# Side-chain swaps in a nanobody against a bacterial ferredoxin

The target is the ferredoxin subunit of a bacterial non-heme iron oxygenase.

Target sequence: MEDFERVAAKEDLPPGESLLVELDGIRIAVFNLDGEFYAIEDVCTHDGGPLVEGQILDGGQVECPRHGARFDIRTGEALSMPAFEPTPSYEVQVEDGDIYVEKPF

Starting nanobody, numbered sequentially along the chain: QVQLVESGGGLVQAGGSLRLSCAASGRTFSIITQGWFRQAPGKERESVAAISLRLDITHYADSVKGRFTISRDNSKNTVYLQMNSLKPEDTAVYYCAAVVQLSGRRYDFNVYWGQGTQVTVSS

Predicted structure:
Amino acid sequence: MEDFERVAAKEDLPPGESLLVELDGIRIAVFNLDGEFYAIEDVCTHDGGPLVEGQILDGGQVECPRHGARFDIRTGEALSMPAFEPTPSYEVQVEDGDIYVEKPF
Amino acid sequence: QVQLVESGGGLVQAGGSLRLSCAASGRTFSIITQGWFRQAPGKERESVAAISLRLDITHYADSVKGRFTISRDNSKNTVYLQMNSLKPEDTAVYYCAAVVQLSGRRYDFNVYWGQGTQVTVSS
């Protein structure tokens, strides 16, 4: 079983918002999509841009603020040019009103 | 562990059409995305079109939108690029690429490339 780490209270990440966390030196963006929580590494695979700073778009996509590459928040897949490679995704659990994210190791 | 073979390139007059094919073999169940890139002489390789195999979402470079269509046939592990209304500036070597997920749920993806197929569009 992989370890999880508590990153925030559920109420501190409202729908439509994102939160940057750092686990084991890895920057991870956590998103609330209509009450469901997802986590992807905070890196655009095209240019290294911070996805947590990106615009959240309809359909659960985030747009990198540098060159506008879009990523699927649920899976980390690249969904528009210029990106092609996915960014890593992490499991998220909510327990007793708290958000837990899968540790990178 | 994934091999990609492109075909369908050739010489065509401006305004014409070609259909490129990319046949995948090996551990094809691990492929999550396939795409097409191109490289013209003296230029950097650029992305052209891609399709997410899990989400069935396609996307295109602005320069080819409305003219090129990417599609797939899962039964044949083959991805296609239909190229219509071709222009001389579409002349390039076209490469198929695949993103393979190595570790199941999370990360460590590899990108595999085909050897390329030449497309030449004459005036």

Every structure and outcome here is a computed prediction, and none has been confirmed by experiment.

## The CDR2 and CDR3 loops

The first trial swaps the binder's Arg54 to Tyr in CDR2 and Phe109 to Leu in CDR3. The arginine forms a salt bridge with target Glu77, and the phenylalanine rests on target Pro86. In which direction does the pair push predicted binding? Downward, so the starting design remains the running best. The variant has no reliable pose, and we cannot tell which swap is responsible.

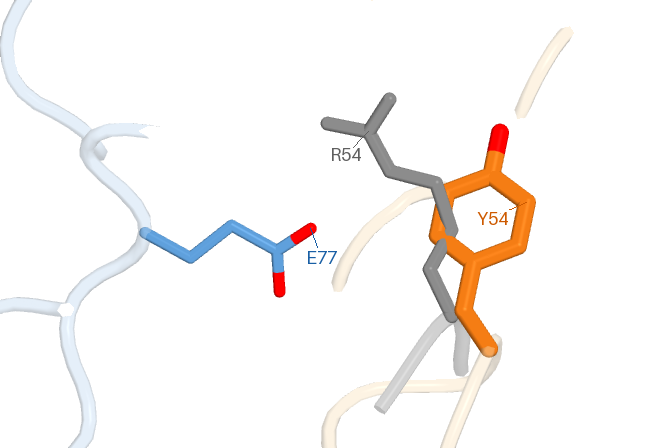
Arg54 to Tyr, laid onto the earlier pose near target Glu77, with the old side chain gray, the new one orange and target residues blue. The close-ups each come from a single predicted structure, whose polar contacts are dashed; the discussion ignores those that don't recur across predictions.

Binder Arg105, in CDR3, has no lasting contact with the target. Does swapping Arg105 to Lys leave predicted binding unchanged? Yes, essentially, and we keep arginine. Lysine preserves the charge and finds no partner either, while neighboring Arg106 sheds some contact with target Glu102 and Lys103 at no evident cost.

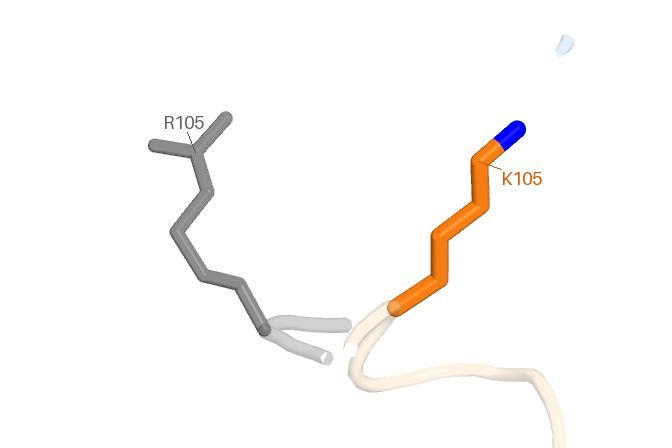
Arg105 to Lys, with the old binder laid onto the new pose and no target residue close enough to draw.

Now take Leu55 to Pro with Arg106 to Ile. Binder Leu55 leans on target Asp72, while Arg106 pairs with target Glu102, lies against Tyr90 and hydrogen bonds to the backbone of Lys103 and Pro104. Do these swaps tighten or loosen the modelled complex? They loosen it and are dropped. No trustworthy pose emerges. Proline could distort CDR2, and isoleucine cannot replace arginine's polar bonds, but either might be the cause.

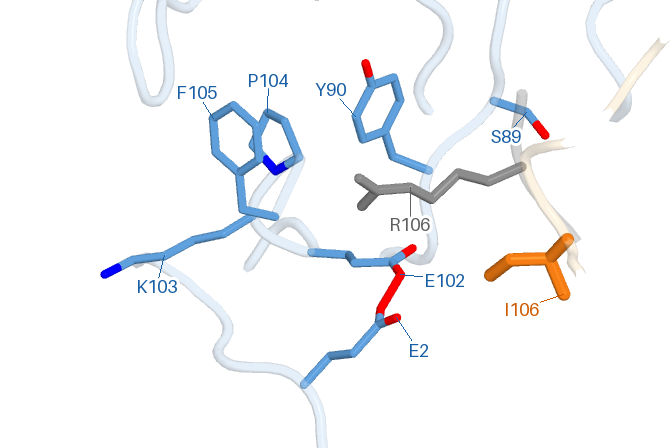
Arg106 to Ile, laid onto the earlier pose beside target Tyr90, Glu102, Lys103 and Pro104.

Binder His59, in CDR2, covers target Leu79, Ser80 and Met81 and hydrogen bonds to the Met81 backbone. What is your call on His59 to Phe: keep, cut, or indifferent? Keep; predicted binding improves, giving a new running best. The hydrogen bond goes, as does binder Arg106's salt bridge, but the new ring also reaches target Ala78. This largely nonpolar patch probably values hydrophobic cover above that hydrogen bond.

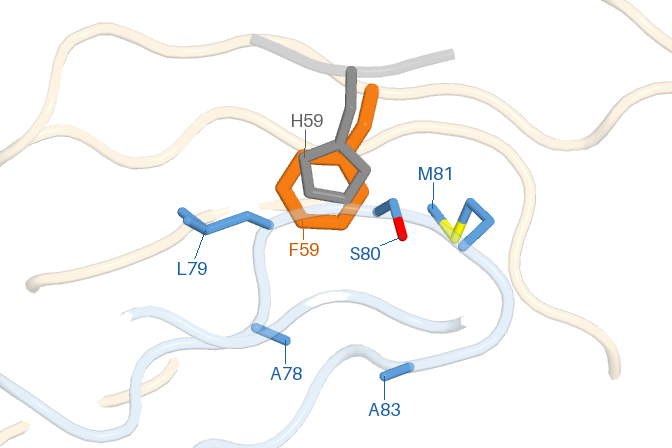
His59 to Phe against target Ala78, Leu79, Ser80 and Met81.

In the running best, binder Leu55 touches target Asp72 and Glu77, and binder Tyr107 lies on target Pro88 and Tyr90. Which way do Leu55 to Arg and Tyr107 to Asn move predicted binding? Upward, and both carry forward. Arg55 forms a salt bridge with Asp72, while Asn107 stays on Pro88 and hydrogen bonds to the target's Ser89 backbone. Binder Arg106 regains its salt bridge as Arg54 loses its own. Both new residues seem suited to their polar partners, though we cannot divide the credit.

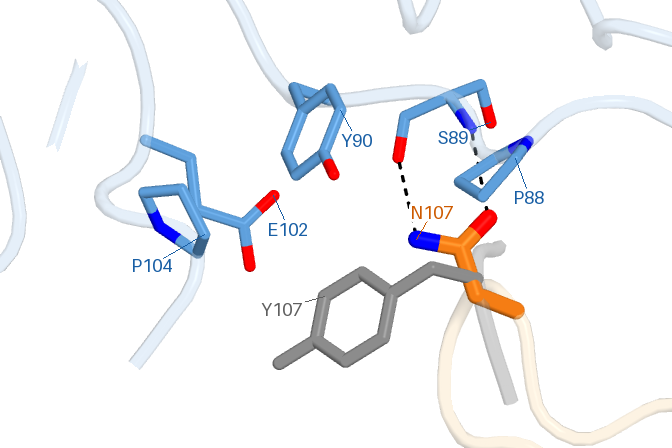
Tyr107 to Asn near target Pro88, Ser89 and Tyr90.

Binder Arg54 now only grazes target Glu77, while Arg55 pairs with target Asp72 and touches Leu79. Does predicted binding hold steady with Arg54 to Lys and Arg55 to Gln? Yes, roughly, so the running best stands. Lys54 makes no lasting contact, but Gln55 hydrogen bonds to both Asp72 and Glu77. A neutral donor can apparently stand in for the charge.

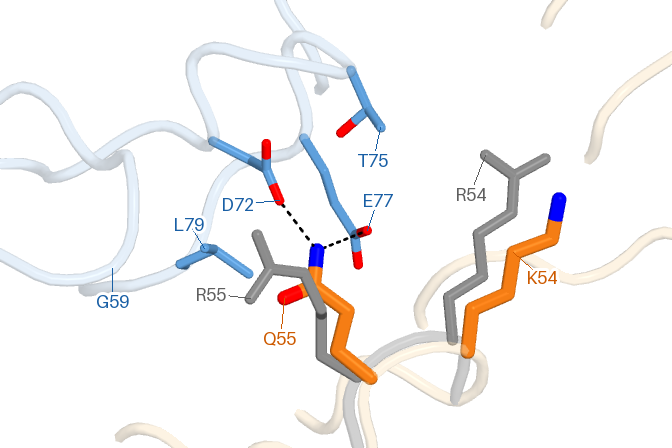
Arg54 to Lys and Arg55 to Gln near target Asp72, Glu77 and Leu79.

## Around the target's Phe84 and Pro86

Binder Gly35, in CDR1, just brushes target Phe84. Does Gly35 to Thr make the computed complex tighter or looser? Much looser, so glycine stays. The variant has no dependable pose. Binder Thr33, Phe37, Ala50, Ala97 and Val99 surround Phe84, and a branched side chain at 35 probably takes space the ring needs.

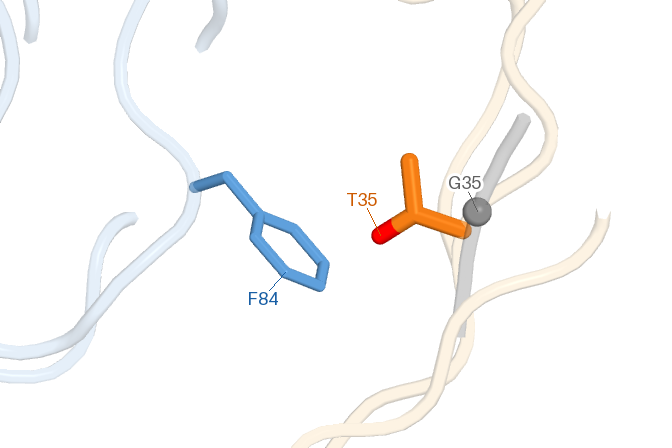
Gly35 to Thr beside target Phe84.

Binder Ala97, at the base of CDR3, sits against that same target ring. Would you keep Ala97 to Val, cut it, or be indifferent? Indifferent; predicted binding is flat, and alanine remains. Valine also touches Phe84, so this side of the pocket seems to accept extra bulk without rewarding it.

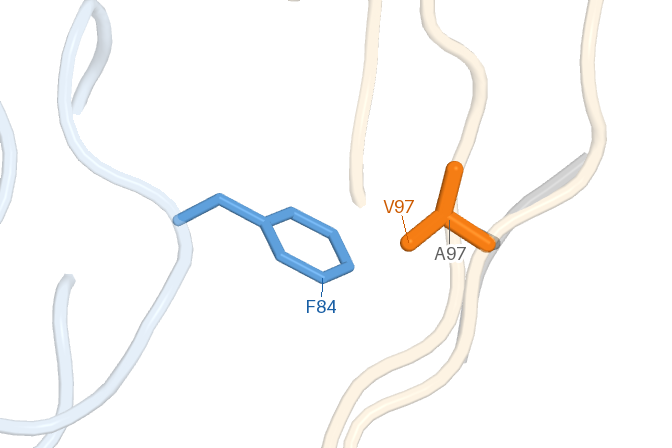
Ala97 to Val against target Phe84.

Return to binder Phe109, resting on target Pro86. Where does Phe109 to Ile send predicted binding? Nowhere much, and the running best holds. Isoleucine keeps the Pro86 contact, which suggests that a sizeable nonpolar side chain can do this job without being aromatic.

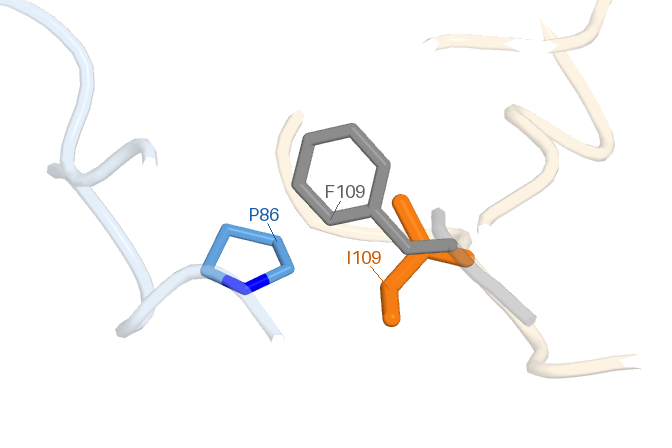
Phe109 to Ile against target Pro86.

## The flanks of the interface

Binder Asn107 contacts target Pro88 and the Ser89 backbone, and binder Val111 touches target Glu85. Is predicted binding unchanged by Asn107 to Tyr with Val111 to Ile? No, it goes down, and neither is kept. Tyrosine spreads onto target Tyr90 and Pro104, and isoleucine reaches Phe84. However, both Asn107 and binder Arg106 lose hydrogen bonds to Ser89, and Arg106 leaves Tyr90. The added bulk may be displacing more useful contacts.

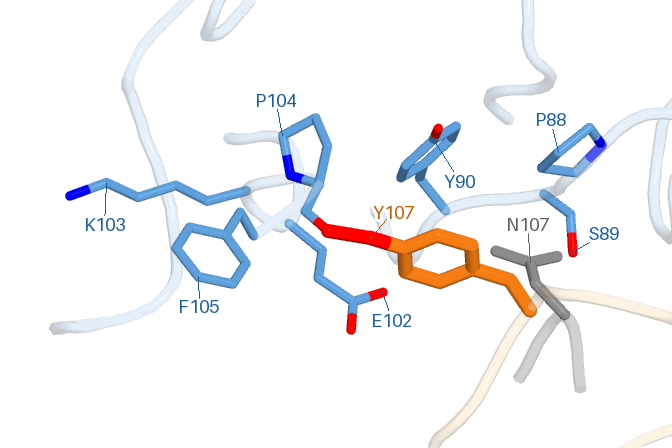
Asn107 to Tyr near target Pro88, Ser89, Tyr90 and Pro104.

Next come Arg55 to Tyr and Phe109 to Val, replacing the binder residues that meet target Asp72 and Leu79 on one side and Pro86 on the other. Does the modelled complex tighten or loosen? It loosens sharply, and both are discarded. Tyr55 hydrogen bonds to Asp72 in place of the salt bridge, and Val109 hardly reaches Pro86. Valine may be too short, but the tyrosine could share the blame.

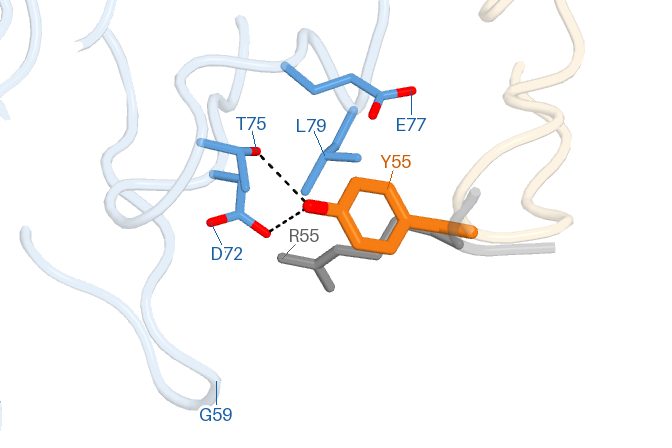
Arg55 to Tyr near target Asp72, Glu77 and Leu79.

Binder Asn107 still holds target Pro88 and the Ser89 backbone. Give me a call on Asn107 to Glu: keep, cut, or indifferent? Cut; predicted binding worsens. Glutamate only skims those two residues. Its side chain cannot donate a hydrogen bond, and its negative charge is probably unwelcome on this acidic target.

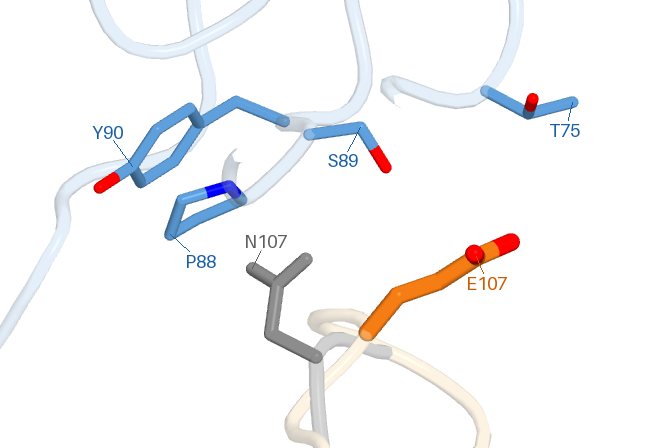
Asn107 to Glu near target Pro88 and Ser89.

What about binder Arg55 alone, with its salt bridge to target Asp72 and its contact with Leu79? In which direction does Arg55 to Met push predicted binding? It stays about level, and we retain arginine. Methionine keeps the Leu79 contact, while binder Arg54 resumes its salt bridge with target Glu77. The Asp72 bridge looks dispensable, perhaps because the neighbor compensates.

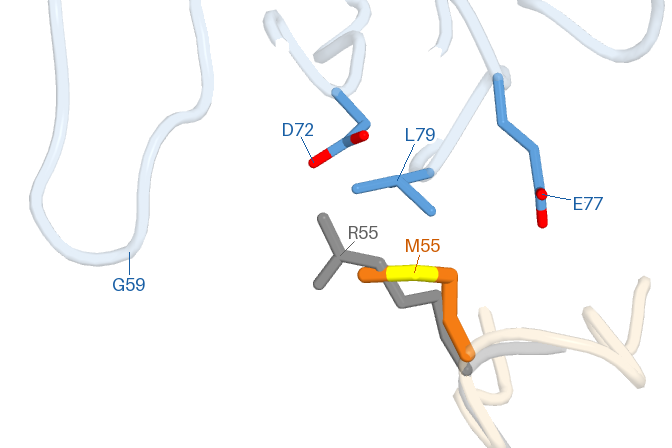
Arg55 to Met near target Asp72, Glu77 and Leu79.

Binder Gln34, in CDR1, lies at the fringe of target Phe84, and Arg55 again starts out on target Asp72 and Leu79. Do Gln34 to Leu and Arg55 to Tyr leave predicted binding unchanged? No, it falls, and both are dropped. Leu34 gains no real hold on Phe84. Tyr55 hydrogen bonds to Asp72, but Leu79 loses contact with both position 55 and binder Ile57. Tyr55 has now appeared in two setbacks, though never alone, so it is only a suspect.

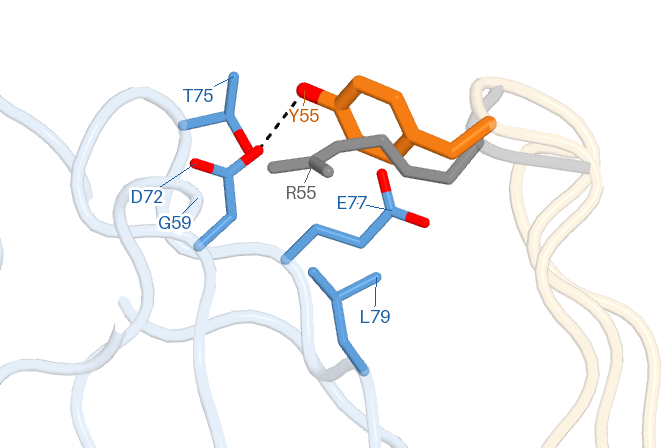
Arg55 to Tyr beside target Asp72, Thr75, Glu77 and Leu79.

Binder Ser52, in CDR2, hydrogen bonds to target Glu77, and binder Val111 lies against target Glu85. Do Ser52 to Val and Val111 to Thr tighten or loosen the computed complex? They tighten it, making a new running best. Threonine, similar in shape to valine, offers Glu85 a hydrogen bond. Val52 makes only faint contacts, but binder Arg55 now pairs with Glu77 as well as Asp72. Better partners for these acids may explain the gain, though neither swap is tested alone.

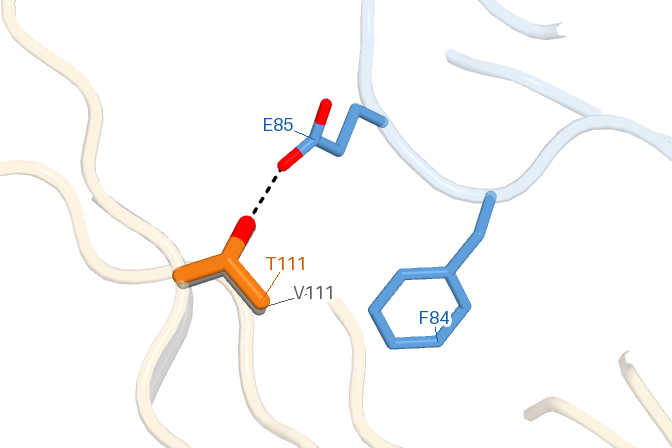
Val111 to Thr near target Phe84 and Glu85.

Binder Ala98, in CDR3, scarcely meets target Phe84, and Thr111 has its hydrogen bond to target Glu85. What would you do with Ala98 to Ser plus Thr111 to Lys? Cut them; predicted binding worsens greatly. The pose shifts, and neither new residue keeps a stable contact. Lysine may be too long here, or serine may unsettle the loop. An opposite charge nearby does not guarantee a salt bridge.

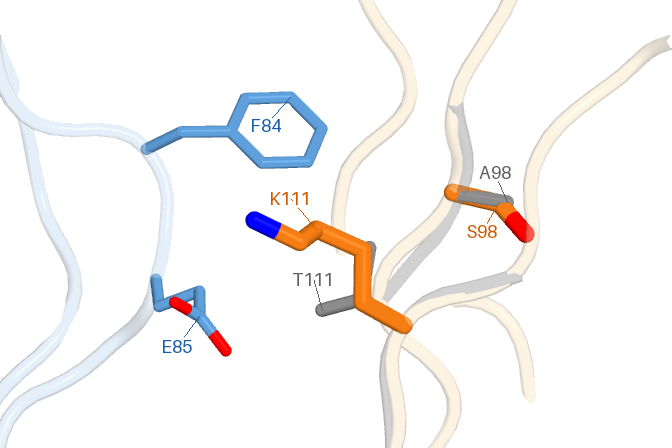
Thr111 to Lys and Ala98 to Ser near target Phe84 and Glu85.

## The whole interface

The best design overall carries Ser52 to Val, Leu55 to Arg, His59 to Phe, Tyr107 to Asn and Val111 to Thr. It is predicted to bind far better than the start, with moderate confidence in the modelled interface.

Final sequence: QVQLVESGGGLVQAGGSLRLSCAASGRTFSIITQGWFRQAPGKERESVAAIVLRRDITFYADSVKGRFTISRDNSKNTVYLQMNSLKPEDTAVYYCAAVVQLSGRRNDFNTYWGQGTQVTVSS

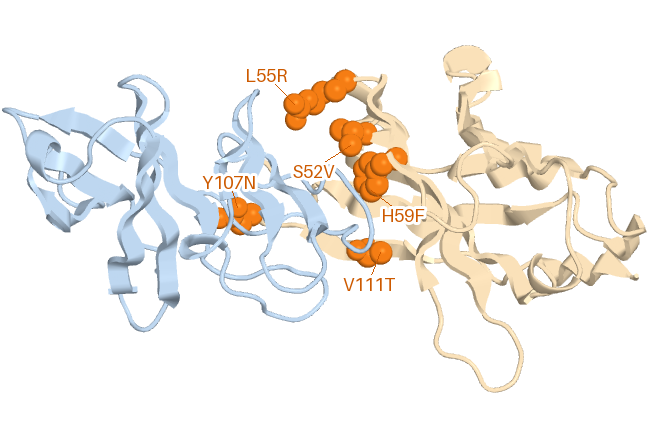
The whole final complex, with the target pale blue, the binder pale orange and the side chains that differ from the start as orange spheres.

What does this target want from a binder? The predictions favor a mostly nonpolar pocket for target Phe84, built from binder Thr33, Phe37, Ala50, Ala97 and Val99, with glycine at 35. They also favor binder Phe59 over the target's Ala78 to Met81 stretch, and phenylalanine or isoleucine at binder position 109 on target Pro86.

Around that core, the predictions favor polar partners. Binder Arg55 faces target Asp72 and Glu77, although methionine did about as well when tried. Binder Arg106 meets target Glu91 and Glu102, while the compact Asn107 and Thr111 hydrogen bond to the target's Ser89 backbone and Glu85.

The predictions argue most clearly against threonine at binder position 35 and glutamate at 107. Proline or tyrosine at 55, isoleucine at 106, valine at 109 and lysine at 111 also deserve caution, though each lost ground only alongside another swap.